Minibinder mutations against a universal stress protein

The site on this universal stress protein posed a mixed chemical problem. A binder had to cover greasy leucine and methionine side chains, satisfy the backbone of a strand, and accommodate nearby arginines and lysines.

Target sequence: MYKKILLAADGSDHSIRTAVRAAELAKLQGDGKVTIIYVIDGDQSKSDVLSEGDQGMIEQRRQQRLKPIEDILQEKNAPYQITIEHGEPGPTIVKYANENAFDLVVIGSRGLNTLQEMVLGSVSHKVAKRAKCPVMIVK

Starting binder, 74 residues: DEAKDLLKLLDAFNAVHKLLKDGIDETDEDFKAAVKTMKKLAKKFEDVLVFVPFQSEKDKKKAAKLFEKIYNKQ

Modelled complex:
Amino acid sequence: MYKKILLAADGSDHSIRTAVRAAELAKLQGDGKVTIIYVIDGDQSKSDVLSEGDQGMIEQRRQQRLKPIEDILQEKNAPYQITIEHGEPGPTIVKYANENAFDLVVIGSRGLNTLQEMVLGSVSHKVAKRAKCPVMIVK
Amino acid sequence: DEAKDLLKLLDAFNAVHKLLKDGIDETDEDFKAAVKTMKKLAKKFEDVLVFVPFQSEKDKKKAAKLFEKIYNKQ
């Protein structure tokens, strides 16, 4: 039963395929819901080095990256919400998933190449110990 | 129908994960059958990898070998 689905958005074309898979699963559950997590990487949280109009440009860039994902979820009538987090994408996504007791994490392979490499190539206890729910990586 | 098969794949991984947590017997017929089913479903979704978290180093090593069998050619 996978009612609480965390969908990692990285703004790539991969995000479209990940969104399709997440929406399909949420819809099949009847009362499933997708939470889109968008992680702002680096020192963007400092804000005091931002150029003129940076707040508007950050919001516009975020909307552009999320638009295709939202379109897919809306087309499939999958209930969803958006959360914005700051930090390193992989660790931040796993922490958010664990703290909010998500049932499944759906993420594109380009967004978690390090996580995928740690699990597939050789055993990495860091990754397996951190996630408390299944992780679906969509290529 | 594709979404139903993807759900079955997730369920198969969870079922095998339970067996790993409960102390697996790799010679167990039910475990072998579950692994065979999981491999069949995983091949159907070439664009998807699924892994399930493990709490102990012992279970992690067993899980890594299992995932290698499912997603890598030998």

Nothing was measured, and every statement about binding was inferred from predicted structures. Initially, the binder's first helix lay across target Y2, R21, L25, L28 and M136, while its strand paired with target V135 and I137. Each design was built on and compared with the reference, the best design up to that point.

The first design combined D47->E and P53->D. Binder D47 had formed a salt bridge with target R21 and a backbone hydrogen bond with K139, while P53 lay against target A131, K132 and C133. The pair was predicted to diminish binding. No reliable pose emerged, so neither mutation could be singled out.

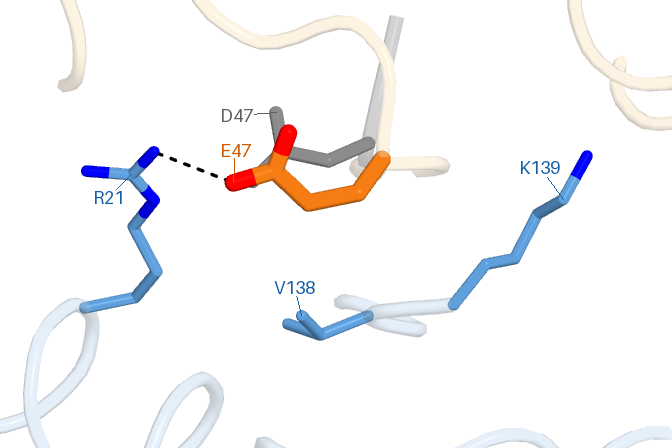
D47->E beside target R21, V138 and K139, with the old side chain gray, the new one orange and target residues blue. Dashes in these pictures mark polar contacts in a single prediction; only those that persist from model to model count as bonds in the text.

E2->D shortened a binder side chain salt-bridged to target R21, and E57->P replaced one that grazed target H125. Predicted binding was essentially unchanged, and the reference stayed. Neither new residue held a steady contact, suggesting that this salt bridge was dispensable.

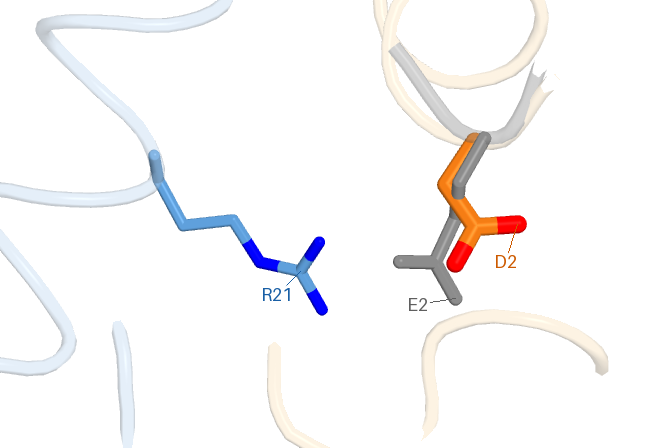
E2->D near target R21.

Next came L49->K and N72->S. Binder L49 had paired its backbone with target I137 and rested against K139, whereas N72 had no lasting contact. This design was predicted to boost binding and became the reference. K49 kept the backbone bond but left target K139, and S72 stayed off the interface, so the contacts did not explain the gain.

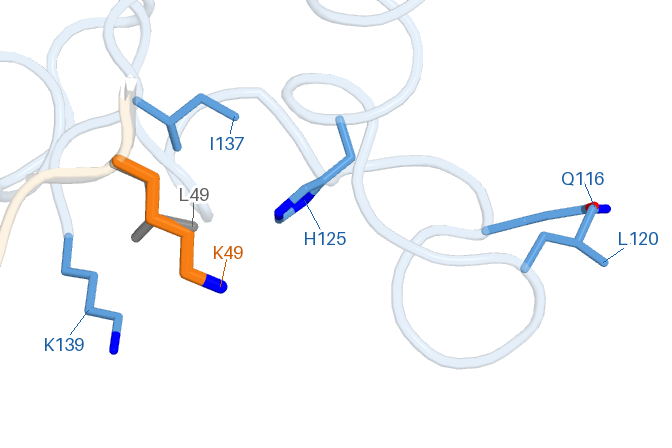
L49->K with target H125, I137 and K139.

E2->A, F45->L and K49->Y altered the binder's salt bridge to target R21, a ring packed on that same arginine, and the residue paired with target I137. The complex was predicted to be about as stable as the reference, which was retained. A2 only brushed target R21 and L45 lost contact, while Y49 kept the backbone bond and leaned on target K139. Gains and losses may have cancelled.

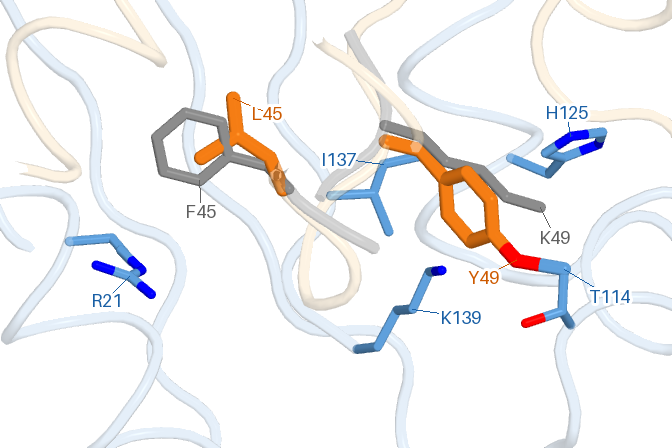
K49->Y and F45->L with target R21, I137 and K139.

L10->H was paired with F45->K. Binder L10 had nestled among target Y2, L25, L104 and M136, with a backbone hydrogen bond to Y2, and F45 lay on target R21. The mutations were predicted to destabilize the complex severely. H10 hydrogen-bonded to target Y2 and touched P134 but gave up the other three partners, and K45 made no steady contact. A polar ring probably suited this greasy patch poorly, though the lysine may have contributed.

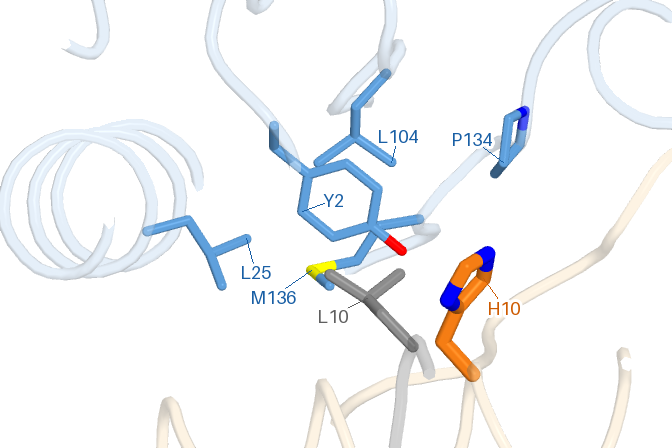
L10->H among target Y2, L25, L104, P134 and M136.

L6->A trimmed a binder leucine packed against target R21, L25 and M136, while E46->M replaced a residue that skimmed target K139. Together they were predicted to diminish binding. A6 scarcely reached the leucine's partners, and M46 remained marginal. The likely cost was lost packing under the helix.

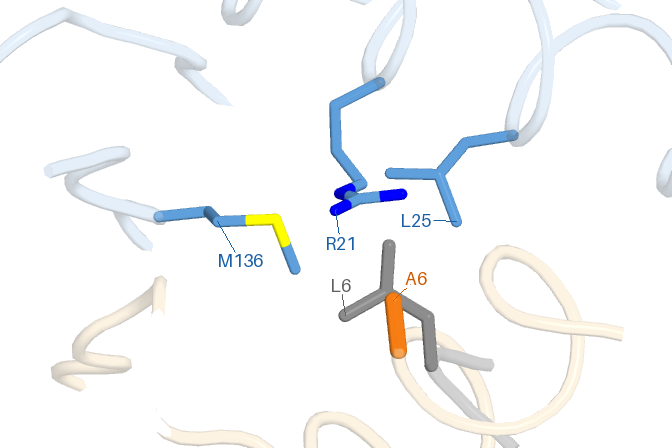
L6->A facing target R21, L25 and M136.

The following design carried F45->M, V52->Q and L66->V. Binder F45 had touched target R21, V52 had touched target P134, and L66 had no stable partner. The trio was predicted to stabilize the complex, and all three were carried forward. Q52 hydrogen-bonded to the backbone of target K132 and packed on C133 and P134, which binder F13 now also reached. With M45 and V66 lacking steady contacts, the glutamine's bond was the most plausible source of the gain.

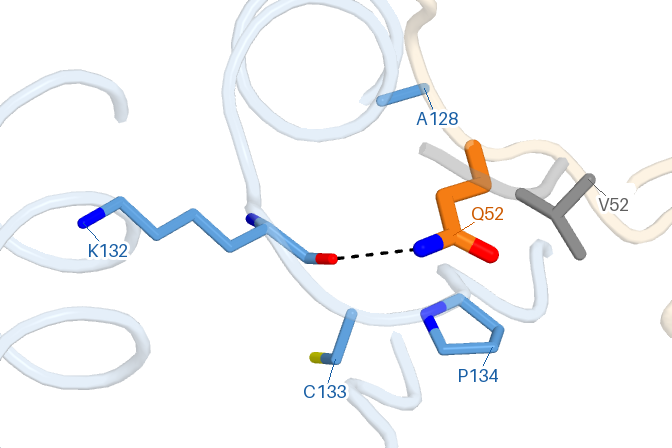
V52->Q beside target K132, C133 and P134.

D11->N changed a binder residue at the fringe of target Y2, and P53->S removed a proline then resting on target K129, R130 and A131. This pair was predicted to boost binding and gave the new reference. N11 remained peripheral, while S53 hydrogen-bonded to the backbone of target A131. Serine can donate a hydrogen bond where proline cannot, which may have helped.

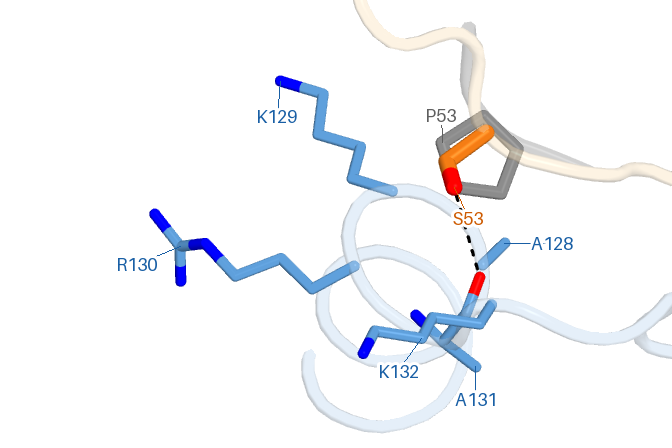
P53->S near target K129, R130, A131 and K132.

In the binder's strand, V48->N replaced a valine packed on target M136, and V50->M one that lightly touched target P134, V135 and M136. A steep drop in binding was predicted, with no trustworthy pose. Burying an amide against methionine could have been costly, as could crowding at position 50.

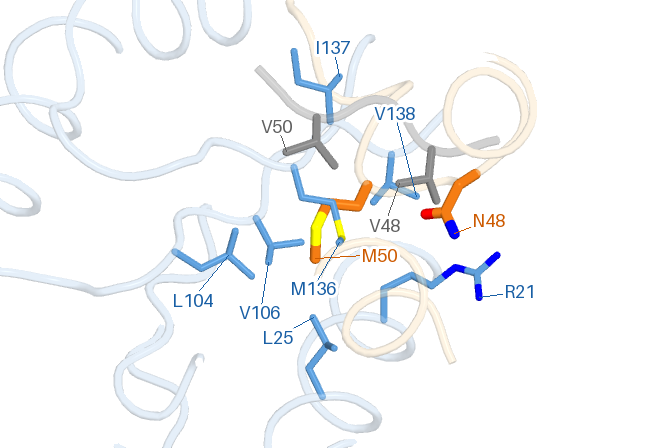
V50->M and V48->N laid onto the reference pose, near target L104, M136 and V138.

F51->V and Q52->V were tried together. Binder F51 had paired its backbone with target V135 and packed on I137, while Q52 bonded to the target K132 backbone. They were predicted to destabilize the complex greatly. V51 kept the pairing but touched target A128 instead of I137, and V52 retained only target P134. Losing either the ring's packing or the amide's bond could have been responsible.

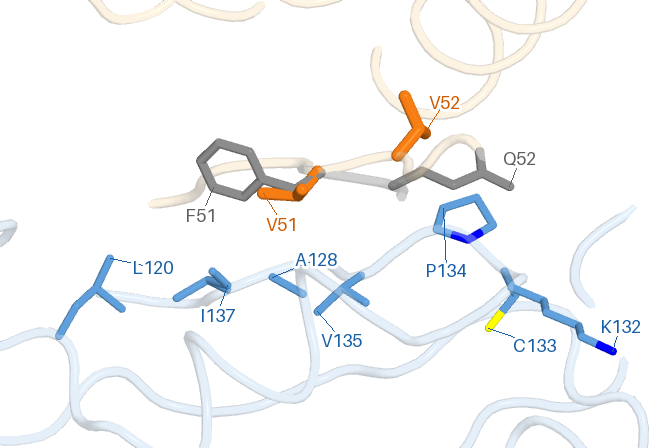
F51->V and Q52->V with target A128, K132, P134, V135 and I137.

L7->V shortened a binder leucine lying on target Y2 and L28, and Q52->Y replaced the glutamine bonded to target K132. The design was predicted to diminish binding sharply. V7 reached only target L28. Y52 still packed on target C133 and P134 but made no hydrogen bond, and binder F13 left P134. Bulk apparently could not replace the amide, although the shorter residue 7 may have shared the blame.

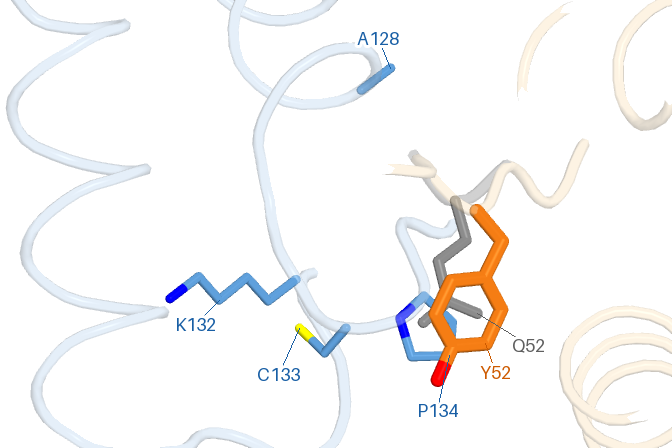
Q52->Y beside target K132, C133 and P134.

A3->R enlarged a binder residue sitting against target E24, while K49->A cut back the one paired with target I137. A large loss of complex stability was predicted. R3 touched target E24 and L28, binder L7 lost L28, and A49 kept its backbone bond. The arginine may have disturbed the helix's seating, or alanine may have weakened the strand; the contacts did not settle which.

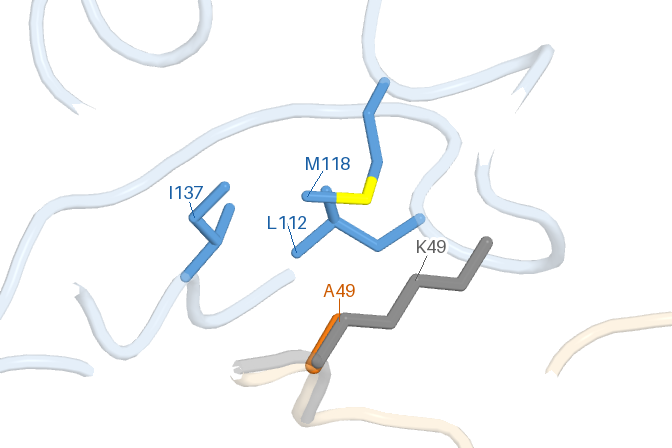
K49->A with target L112, M118 and I137.

Another design joined A3->V, at the binder's contact with target E24, to V48->A, at its contact with target M136. These were predicted to diminish binding drastically, and the pose was uncertain. Alanine would cover less of the methionine, while a branched valine might fit the helix poorly.

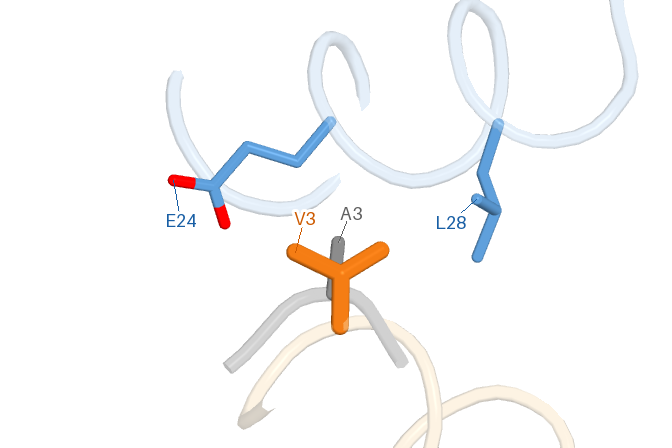
A3->V near target E24 and L28.

L6->N put an amide where binder leucine met target R21, L25 and M136, and E46->H changed a residue by then without steady contact. Predicted binding held about level, leaving the reference in place. N6 kept all three partners and hydrogen-bonded to target R21, while binder E2 lost its salt bridge and H46 stayed clear. Given the earlier alanine, reach seemed to matter more at position 6 than greasiness.

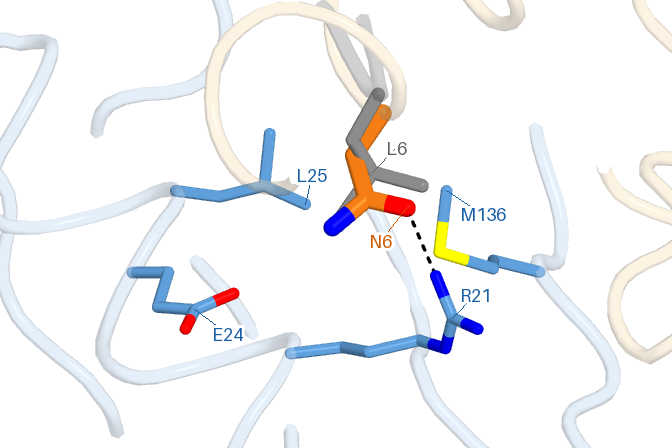
L6->N with target R21, E24, L25 and M136.

V48->S and Q52->K replaced the binder's valine on target M136 and its glutamine on the target K132 loop. The combination was predicted to destabilize the complex heavily, and no dependable pose was found. As with asparagine and alanine, poorer hydrophobic cover of M136 was a likely cause, though always alongside a second mutation.

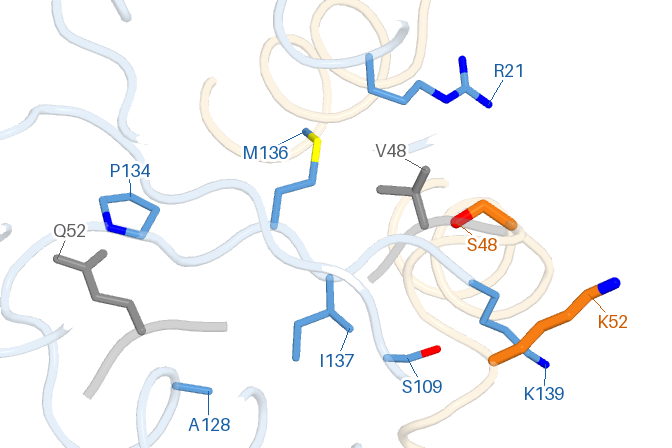
Q52->K and V48->S laid onto the reference pose, near target R21, P134 and M136.

S53->R replaced the binder serine bonded to the target A131 backbone, and K60->E reversed the charge of a residue that no longer held a target contact. The design was predicted to boost binding and became the reference. R53 hydrogen-bonded to the backbone of target R130 and packed on R130 and K132, despite the like charge of K132 close by. E60 made no steady contact. The arginine's longer reach may have paid off, though its effect was not isolated.

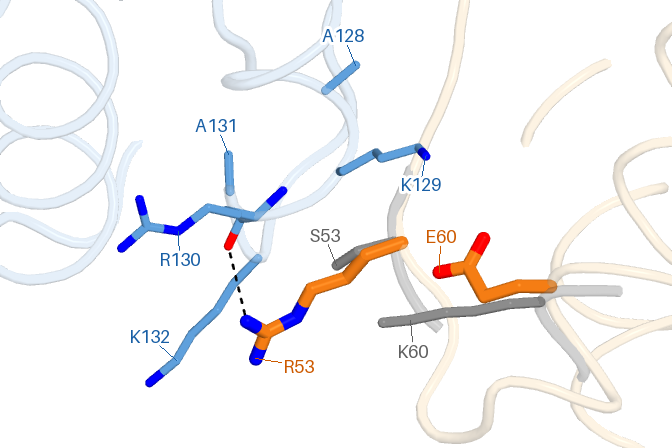
S53->R and K60->E, with target K129, R130, A131 and K132 drawn.

That last design was the best overall. It carried D11->N, F45->M, L49->K, V52->Q, P53->R, K60->E, L66->V and N72->S, and was predicted, with a confidently modelled interface, to bind far better than the start.

Final binder: DEAKDLLKLLNAFNAVHKLLKDGIDETDEDFKAAVKTMKKLAKKMEDVKVFQRFQSEKDEKKAAKVFEKIYSKQ

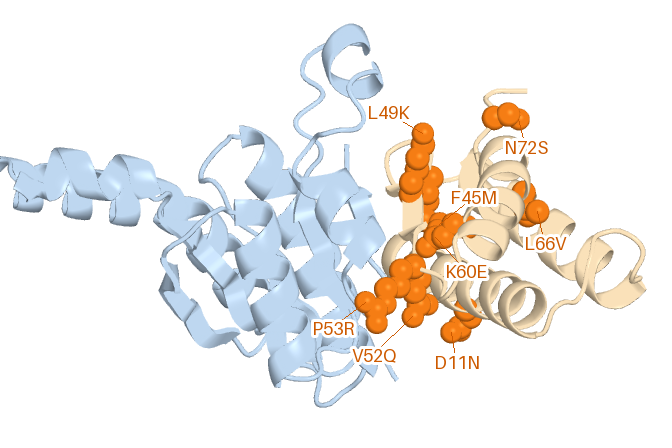
The final complex, with the target pale blue, the binder pale orange and side chains that differ from the start as orange spheres.

The predictions favored a binder strand paired with target V135, I137 and K139, with valine at binder position 48 covering M136 and phenylalanine at 51 on I137. On the binder's helix they favored leucines at 7 and 10 against the target's Y2 patch, a small residue at 3, and leucine or asparagine at 6. Along target R130 to P134, they favored side chains that hydrogen-bond to the backbone: glutamine at binder 52 and arginine or serine at 53. Binder E2's salt bridge appeared optional, whereas D47's persisted in the final design. Because mutations came in groups, individual assignments remained inferences, but the predictions argued against small or polar residues at binder 48, histidine at 10, alanine at 6 and giving up the glutamine at 52.